Client: A methionine sits among the arginines and lysines of this site on transcription factor E from Methanococcoides burtonii. What suits such a mix of greasy and charged side chains?

The target is: MTDSNDPVVRGYLLQLIGEEGIEMIENMPEGEVTDEQIAEASGVMLNIVRRTLFIMNENNLAVCRRERDSSSGWLTYLWQLDLSDIESHLVKEKKRITKNLEIRYNFEVDSVFYTCPEGCVRFEFKEASKCEFMCPACGEDMMFEDNSVMVKKLRDRLDALEASS

The starting minibinder is: MSISEQIKELAKAYAEYFLDFIEVYMKKKEGISEEEIEELRKKVENKDVDAMIEAYELAEKSFLAKEEPFLMKRLKRFLDLAR

Modelled complex:
């Protein structure tokens, strides 16, 4: 049973959106509303409301639906909180971790990397060629990186995450 | 599984990734032995929050901090909640 008064849930929210974000949520109108309506109802400044809604949406705690005004053609963004089950949110976070690692895996597979002996920077070919294959931090030659060990570790990590879901 | 345990599971998943990165790219540079990495990995596998904090701190010293700033922030958030 999840609600904003649960200490763990409130602690989670406080870490994500701060005290002003909590103020926003506690005074937010019911249903689907615009960011301007939220600011008016909560007394929280519009720029903070927008930042908070963005953070919440990134964490699947708020959903946004676009609605086109038939007379003007303008897009209106309607927001709604989704705090009804924080446990469901945590499940989505695990899928997000898996997705992020999948993106990293594909990046490692699809790219050619160069690094310096000191490990200061790691560039793809285009960036490495811009610095003429010399590390801008330490001045050492940048060499082709055989990233096969990292690719295998990412594959193994992804397989483990998928098996546990 | 409690919400607290689920938060630790999320932190563990990020910390294990950071340890893989540290093992591949930073072990020699930071003077970390294979034995030390393996011990840290075992503690992280058991959801030891202090060990996950150590993994985070090591990752902060690497180019991973620049390449994955949002993943770094997410691990830190989950560690703060797990304490």
């Amino acid at each position: 049973m999840t609600d904003s008064n649960d200490p763990v849930v409130r602690g989670y929210l406080l870490q994500l959106i701060g005290e002003e974000g909590i103020e926003m949520i506690e005074n937010m109108p019911e249903g689907e509303v615009t960011d301007e309506q939220i600011a008016e109802a909560s007394g929280v400044m519009l720029n903070i409301v927008r930042r908070t809604l963005f953070i919440m949406n990134e964490n699947n705690l708020a959903v946004c639906r676009r609605e086109r005004d038939s007379s003007s053609g303008w897009l209106t963004y309607l927001w709604q909180l989704d705090l009804s089950d924080i446990e469901s949110h945590l499940v989505k976070e695990k899928k997000r971790i898996t997705k992020n690692l999948e993106i990293r895996y594909n990046f490692e597979v699809d790219s050619v990397f160069y690094t310096c002996p000191e490990g200061c920077v790691r560039f793809e070919f285009k960036e490495a060629s811009k610095c003429e294959f010399m590390c801008p931090a330490c001045g050492e030659d940048m060499m082709f990186e055989d990233n096969s060990v990292m690719v295998k570790k990412l594959r193994d990590r992804l397989d483990a995450l998928e098996a546990s879901s | 599984m409690s919400i607290s345990e689920q938060i630790k599971e999320l932190a563990k998943a990020y910390a294990e990734y950071f340890l893989d990165f540290i093992e591949v790219y930073m072990k020699k540079k930071e003077g970390i032995s294979e034995e030390e990495i393996e011990e840290l990995r075992k503690k992280v596998e058991n959801k030891d929050v202090d060990a996950m904090i150590e993994a985070y701190e090591l990752a902060e010293k690497s180019f991973l901090a620049k390449e994955e700033p949002f993943l770094m922030k997410r691990l830190k958030r989950f560690l703060d909640l797990a304490r």

Consultant: We can compare mutants, each built on the current lead, meaning the best design so far. All structures and binding effects here come from evaluating computer-modelled interfaces, not from measurement.

Client: What does swapping the binder's Lys29 to Ser do?

Consultant: It is predicted to be harmful. Lys29, in helix 1, grazes the target's Glu118 and Gly119, while serine grazes only Glu118. Losing a positive charge near that glutamate may be the cost.

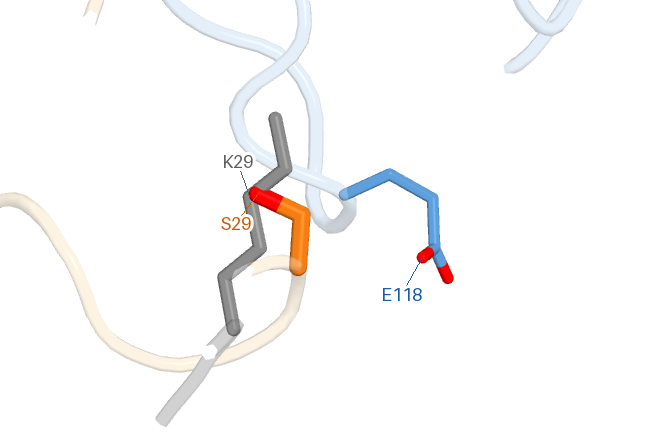
Lys29 to Ser near target Glu118, with the old binder laid onto the new pose; the old side chain is gray, the new orange and the target's residues blue. In every panel, a dashed line is a polar contact in that particular model; a bond that most other predictions lack is treated as absent in the text.

Client: And Leu10 to Tyr?

Consultant: Predicted binding is about the same. Leu10, in helix 1, rests against target Leu90, Glu93 and Lys94. Tyrosine keeps those, reaches target Ile97 and hydrogen-bonds to the Leu90 backbone, without evident benefit. Leucine stays.

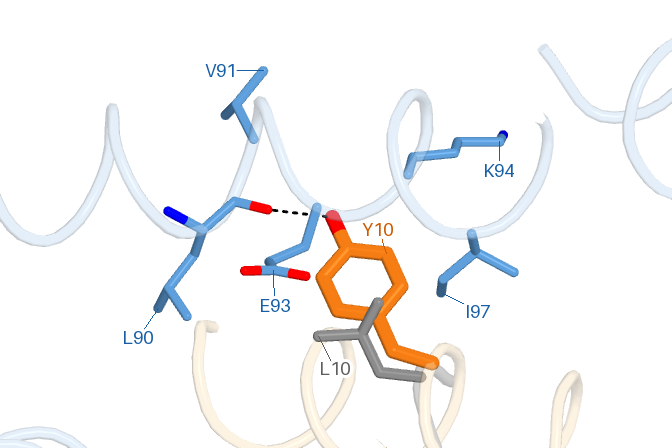
Leu10 to Tyr beside target Leu90, Glu93, Lys94 and Ile97.

Client: What about Gln6 to Trp, Glu16 to Gln and Glu68 to Gln together?

Consultant: They are predicted to be harmless, but no help, and are not kept. Tryptophan adds target Val91 and a hydrogen bond to target Glu87. At positions 16 and 68, salt bridges to target Arg157 and Arg104 respectively become hydrogen bonds. Gains and losses may cancel.

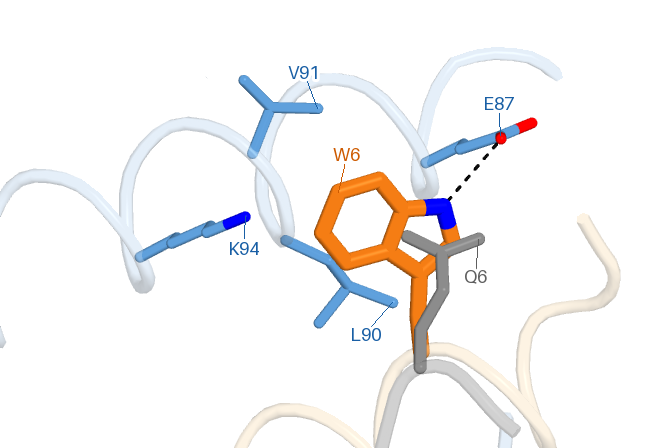
Gln6 to Trp beside target Glu87, Leu90, Val91 and Lys94.

Client: Glu16 to Gln, Glu23 to Ser and Val24 to Tyr?

Consultant: The modelled interface deteriorates. Helix 1 gives up the salt bridges from Glu16 to target Arg157 and from Glu23 to target Lys153. Tyr24 keeps target Met150 but trades Lys153 for Glu145. Removing two acids from a basic patch plausibly hurts, though no swap is isolated.

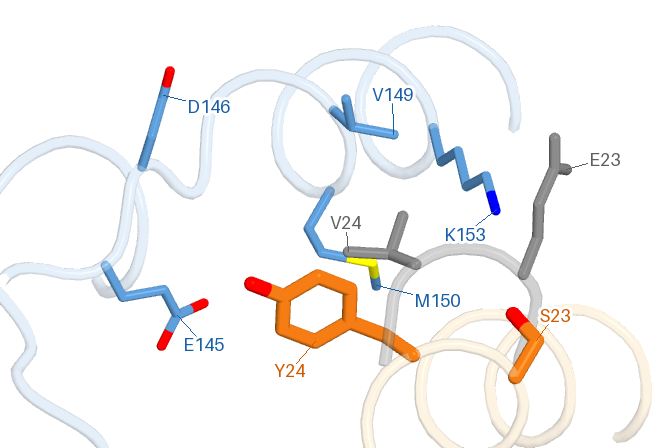
Val24 to Tyr and Glu23 to Ser near target Glu145, Met150 and Lys153.

Client: How about Glu16 to Trp, Tyr17 to Val and Phe21 to Leu?

Consultant: This mutant is predicted to bind far more weakly, and its placement is unreliable. In the current lead, Tyr17 nestles against target Leu101, Met150 and Leu154, and Glu16 pairs with target Arg157. Valine may underfill that hydrophobic patch, and tryptophan cannot form the salt bridge.

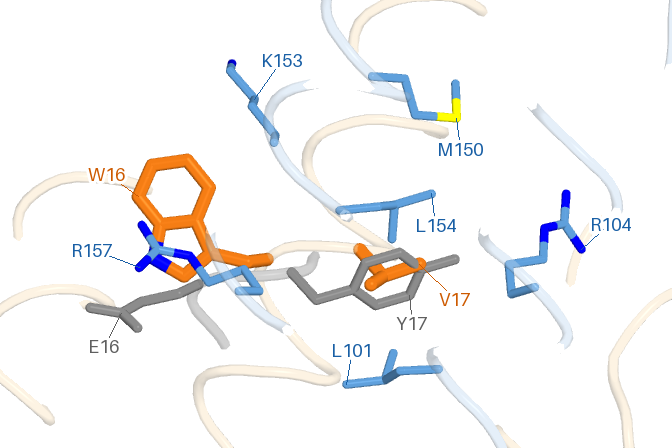
Tyr17 to Val and Glu16 to Trp with target Leu101, Met150, Leu154 and Arg157.

Client: What happens with Phe78 to Leu?

Consultant: Predicted binding weakens. Phe78, in helix 5, lies against target Glu93; with leucine the binder shifts and this position meets target Val8. Binder Leu10 also loses target Lys94. The ring may help steady this particular arrangement.

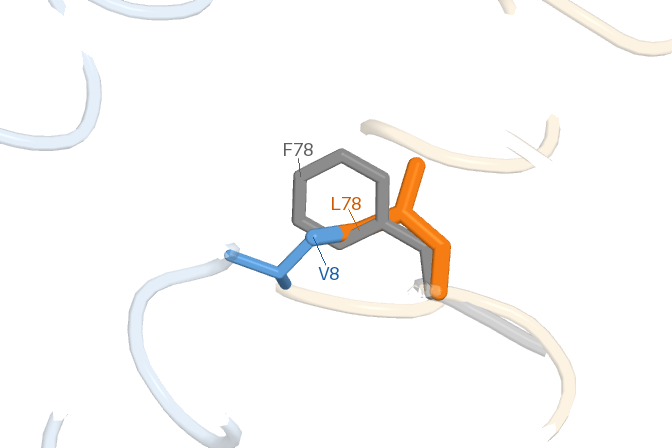
Phe78 to Leu near target Val8, with the old binder laid onto the new pose.

Client: And Phe63 to Ser, Phe70 to Gln and Arg74 to Asp?

Consultant: The modelled interface improves, making this the current lead. Arg74, in helix 5, pairs with target Glu93 but sits near the target's positive Arg96; aspartate turns that likely repulsion into a salt bridge. Ser63 gives up packing against target Arg122, and position 70 makes no lasting contact either way. Charge matching is a tempting explanation, but the binder also shifts, and the three swaps share the credit.

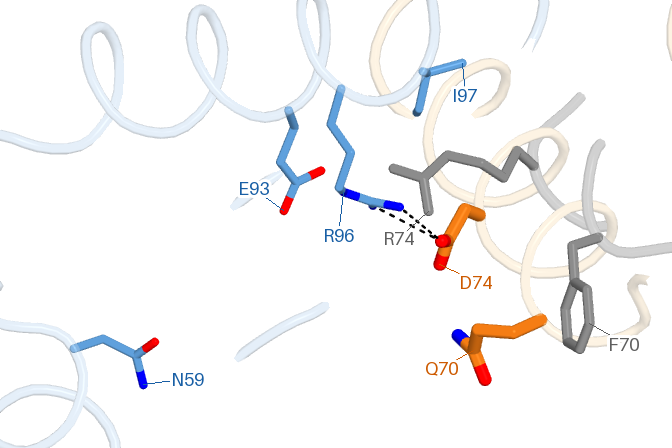
Arg74 to Asp and Phe70 to Gln with target Asn59, Glu93, Arg96 and Ile97.

Client: From there, Gln6 to Trp, Lys28 to Val and Leu64 to Lys?

Consultant: They are predicted to be very harmful, leaving no dependable pose. In the current lead, Gln6 hydrogen-bonds to target Lys94, Lys28 touches target Glu118, and Leu64, in helix 4, touches target Arg104. A lysine beside that arginine could be repelled, but the cause is uncertain.

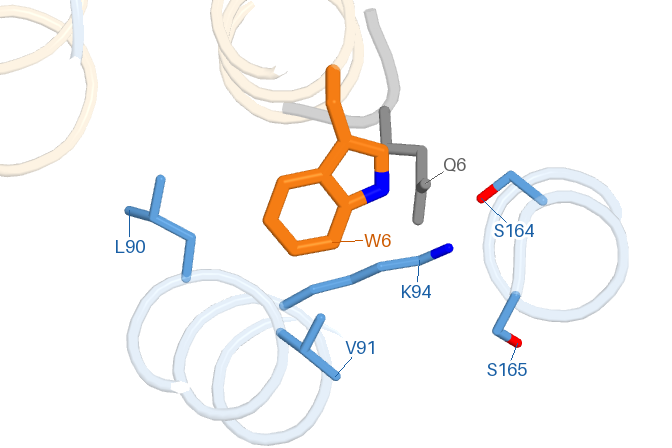
Gln6 to Trp with target Leu90, Val91, Lys94 and Ser164.

Client: Leu10 to His, Arg77 to Asp and Leu81 to Phe?

Consultant: That mutant is predicted to bind more weakly. His10 keeps most of leucine's neighbours and hydrogen-bonds to target Thr98. In helix 5, Asp77 loses the salt bridge to target Glu93 and the contacts with target Gln15, while Phe81 trades target Gly11 and Gln15 for Val8 and Leu90. The lost bridge is one plausible cause.

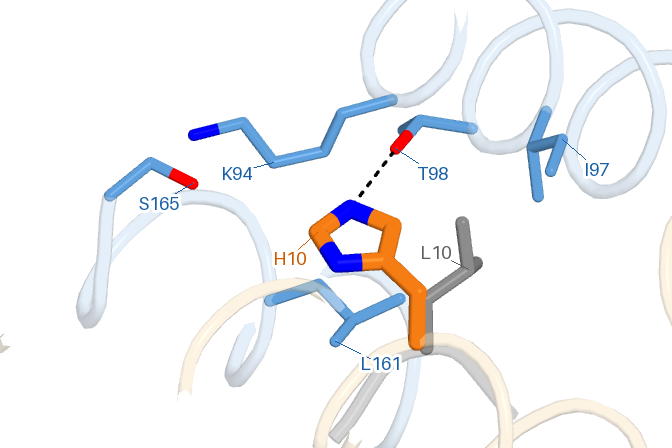
Leu10 to His among target Lys94, Ile97, Thr98 and Leu161.

Client: What of Leu10 to Asp, Tyr17 to Lys and Lys28 to Tyr?

Consultant: The modelled interface deteriorates sharply, and the new contacts cannot be trusted. The current lead's Leu10 touches target Ile97 and Leu161, while Tyr17 touches target Met150 and Leu154 and hydrogen-bonds to Arg104 and Glu108. Charges probably suit those greasy surroundings poorly.

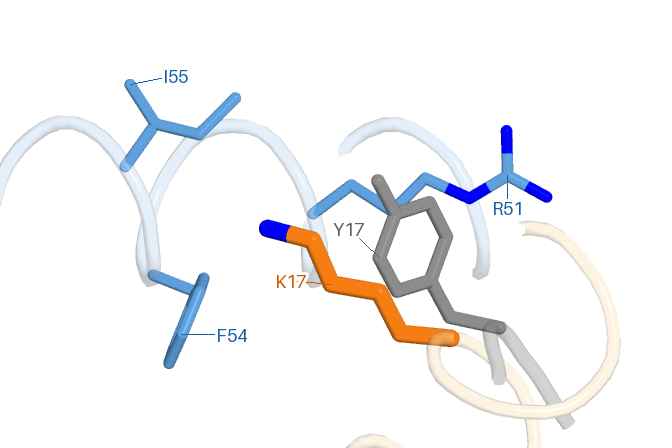
Tyr17 to Lys with target Arg51, Phe54 and Ile55, the old binder laid onto the new pose.

Client: And Leu10 to Trp, Tyr14 to Leu and Tyr17 to Glu?

Consultant: Predicted binding is far weaker, with no credible placement. Tyr14 normally covers target Ile97 and Leu101 and hydrogen-bonds to their backbone. Removing both tyrosines likely strips helix 1 of central packing, although tryptophan's bulk may also contribute.

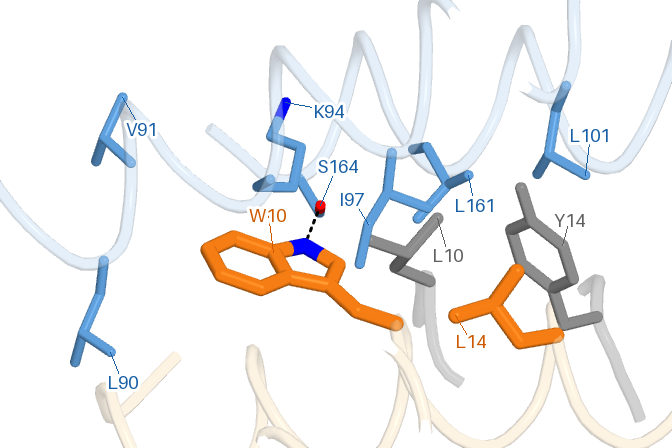
Leu10 to Trp and Tyr14 to Leu with target Lys94, Ile97, Leu101 and Leu161.

Client: What does Glu16 to Gln do alone?

Consultant: It is predicted to be harmless, and the current lead stands. Glutamine loses the salt bridge but still leans on target Arg157, suggesting that this charge is dispensable.

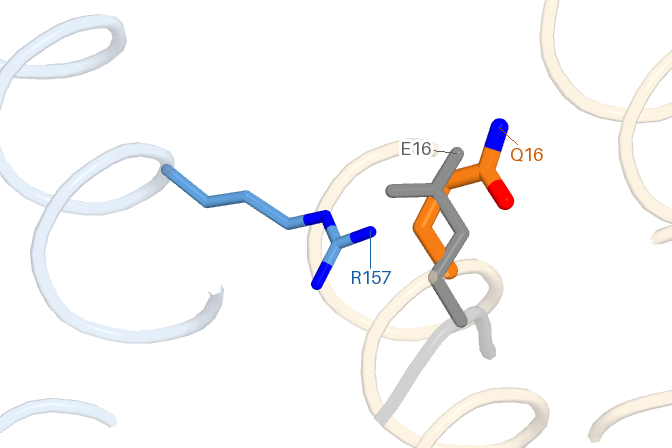
Glu16 to Gln beside target Arg157.

Client: And Glu16 to Gln with Phe78 to Leu and Ala82 to Leu?

Consultant: This mutant is predicted to bind more tightly and becomes the current lead. Gln16 hydrogen-bonds to target Arg157, Leu78 keeps target Ile97 while leaving Glu93 and Lys94, and Leu82 just brushes target Val8. Binder Glu68 also gains a salt bridge to target Arg104. Leu78 alone is unfavorable in the starting design, so context seems to matter; the contacts don't single out a cause.

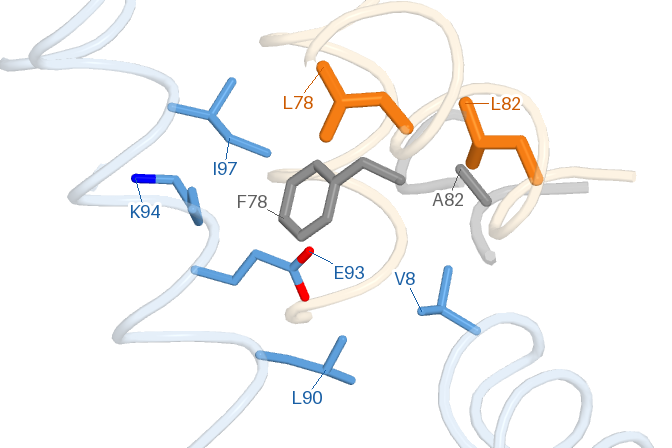
Phe78 to Leu and Ala82 to Leu with target Val8, Glu93, Lys94 and Ile97.

Client: How does Ser2 to His fare?

Consultant: The modelled interface holds level, so serine stays. This loop position goes from no lasting contact to a hydrogen bond with target Asp6, perhaps too exposed to matter.

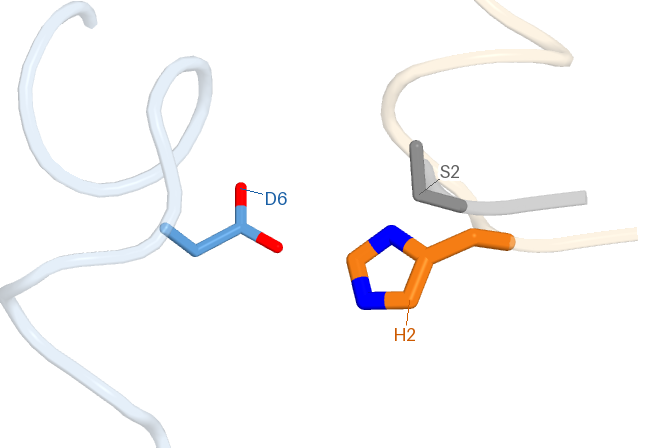
Ser2 to His beside target Asp6.

Client: Phe21 to Arg?

Consultant: It is predicted to be slightly helpful and joins the current lead. Phe21, in helix 1, rests on target Arg122. Arginine keeps that contact, adds target Met150 and forms a salt bridge with target Glu108. Repulsion from the target's nearby Arg104 and Arg122 may limit the gain.

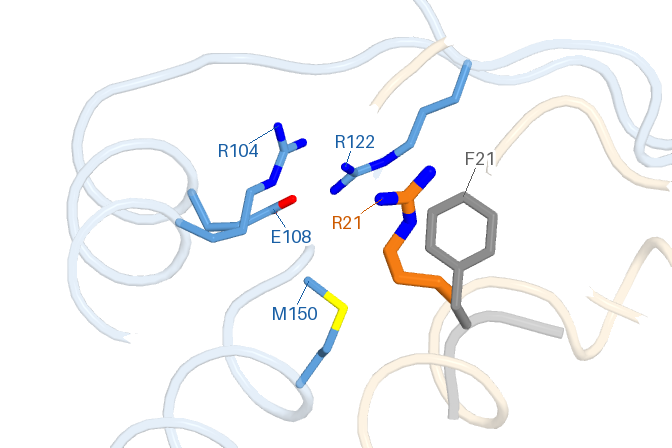
Phe21 to Arg among target Arg104, Glu108, Arg122 and Met150.

Client: What about Ala13 to Gln, Arg21 to Tyr and Val24 to Lys?

Consultant: Predicted binding hardly changes, and the swaps are not kept. Tyr21 loses the bridge to target Glu108, while Gln13 settles against target Arg157 and Leu161, and Lys24 trades target Gly119 for Met150. The new packing may offset the loss.

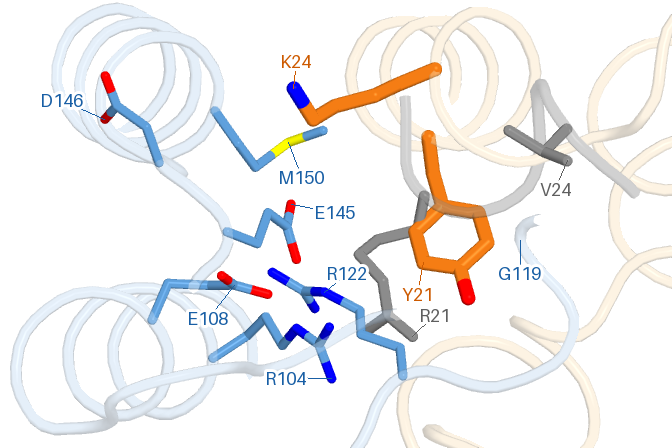
Arg21 to Tyr and Val24 to Lys with target Arg104, Glu108, Gly119 and Met150.

Client: Which design comes out best?

Consultant: The one carrying Glu16 to Gln, Phe21 to Arg, Phe63 to Ser, Phe70 to Gln, Arg74 to Asp, Phe78 to Leu and Ala82 to Leu. It is predicted to bind far more tightly than the start, with a confidently modelled interface.

Its sequence is: MSISEQIKELAKAYAQYFLDRIEVYMKKKEGISEEEIEELRKKVENKDVDAMIEAYELAEKSSLAKEEPQLMKDLKRLLDLLR

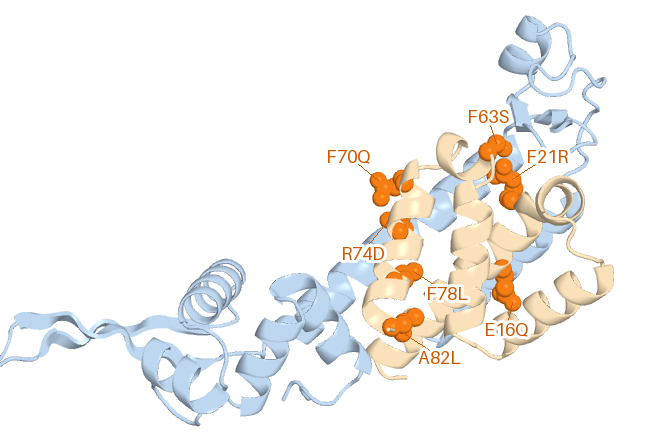
The whole final complex, target pale blue and binder pale orange, with side chains that differ from the start as orange spheres.

Client: So what does this target want from a binder?

Consultant: The predictions favor an uncharged, largely hydrophobic stripe on helix 1: Leu10, Tyr14 and Tyr17 against target Ile97, Leu101, Met150, Leu154 and Leu161, flanked by Leu78 and Leu81 from helix 5. Around it they favor complementary charges, with binder Asp20 facing target Arg157, and likewise Glu68 facing Arg104, Asp74 facing Arg96, Arg77 facing Glu93 and, for a slight gain, Arg21 facing Glu108. Position 16 accepts glutamate or glutamine, and position 29 prefers lysine to serine.

They argue against replacing Tyr17 with small or charged residues, removing several acids opposite target Lys153 and Arg157, or leaving a positive charge at position 74. Those warnings rest on combined swaps, so they are less certain for any single position.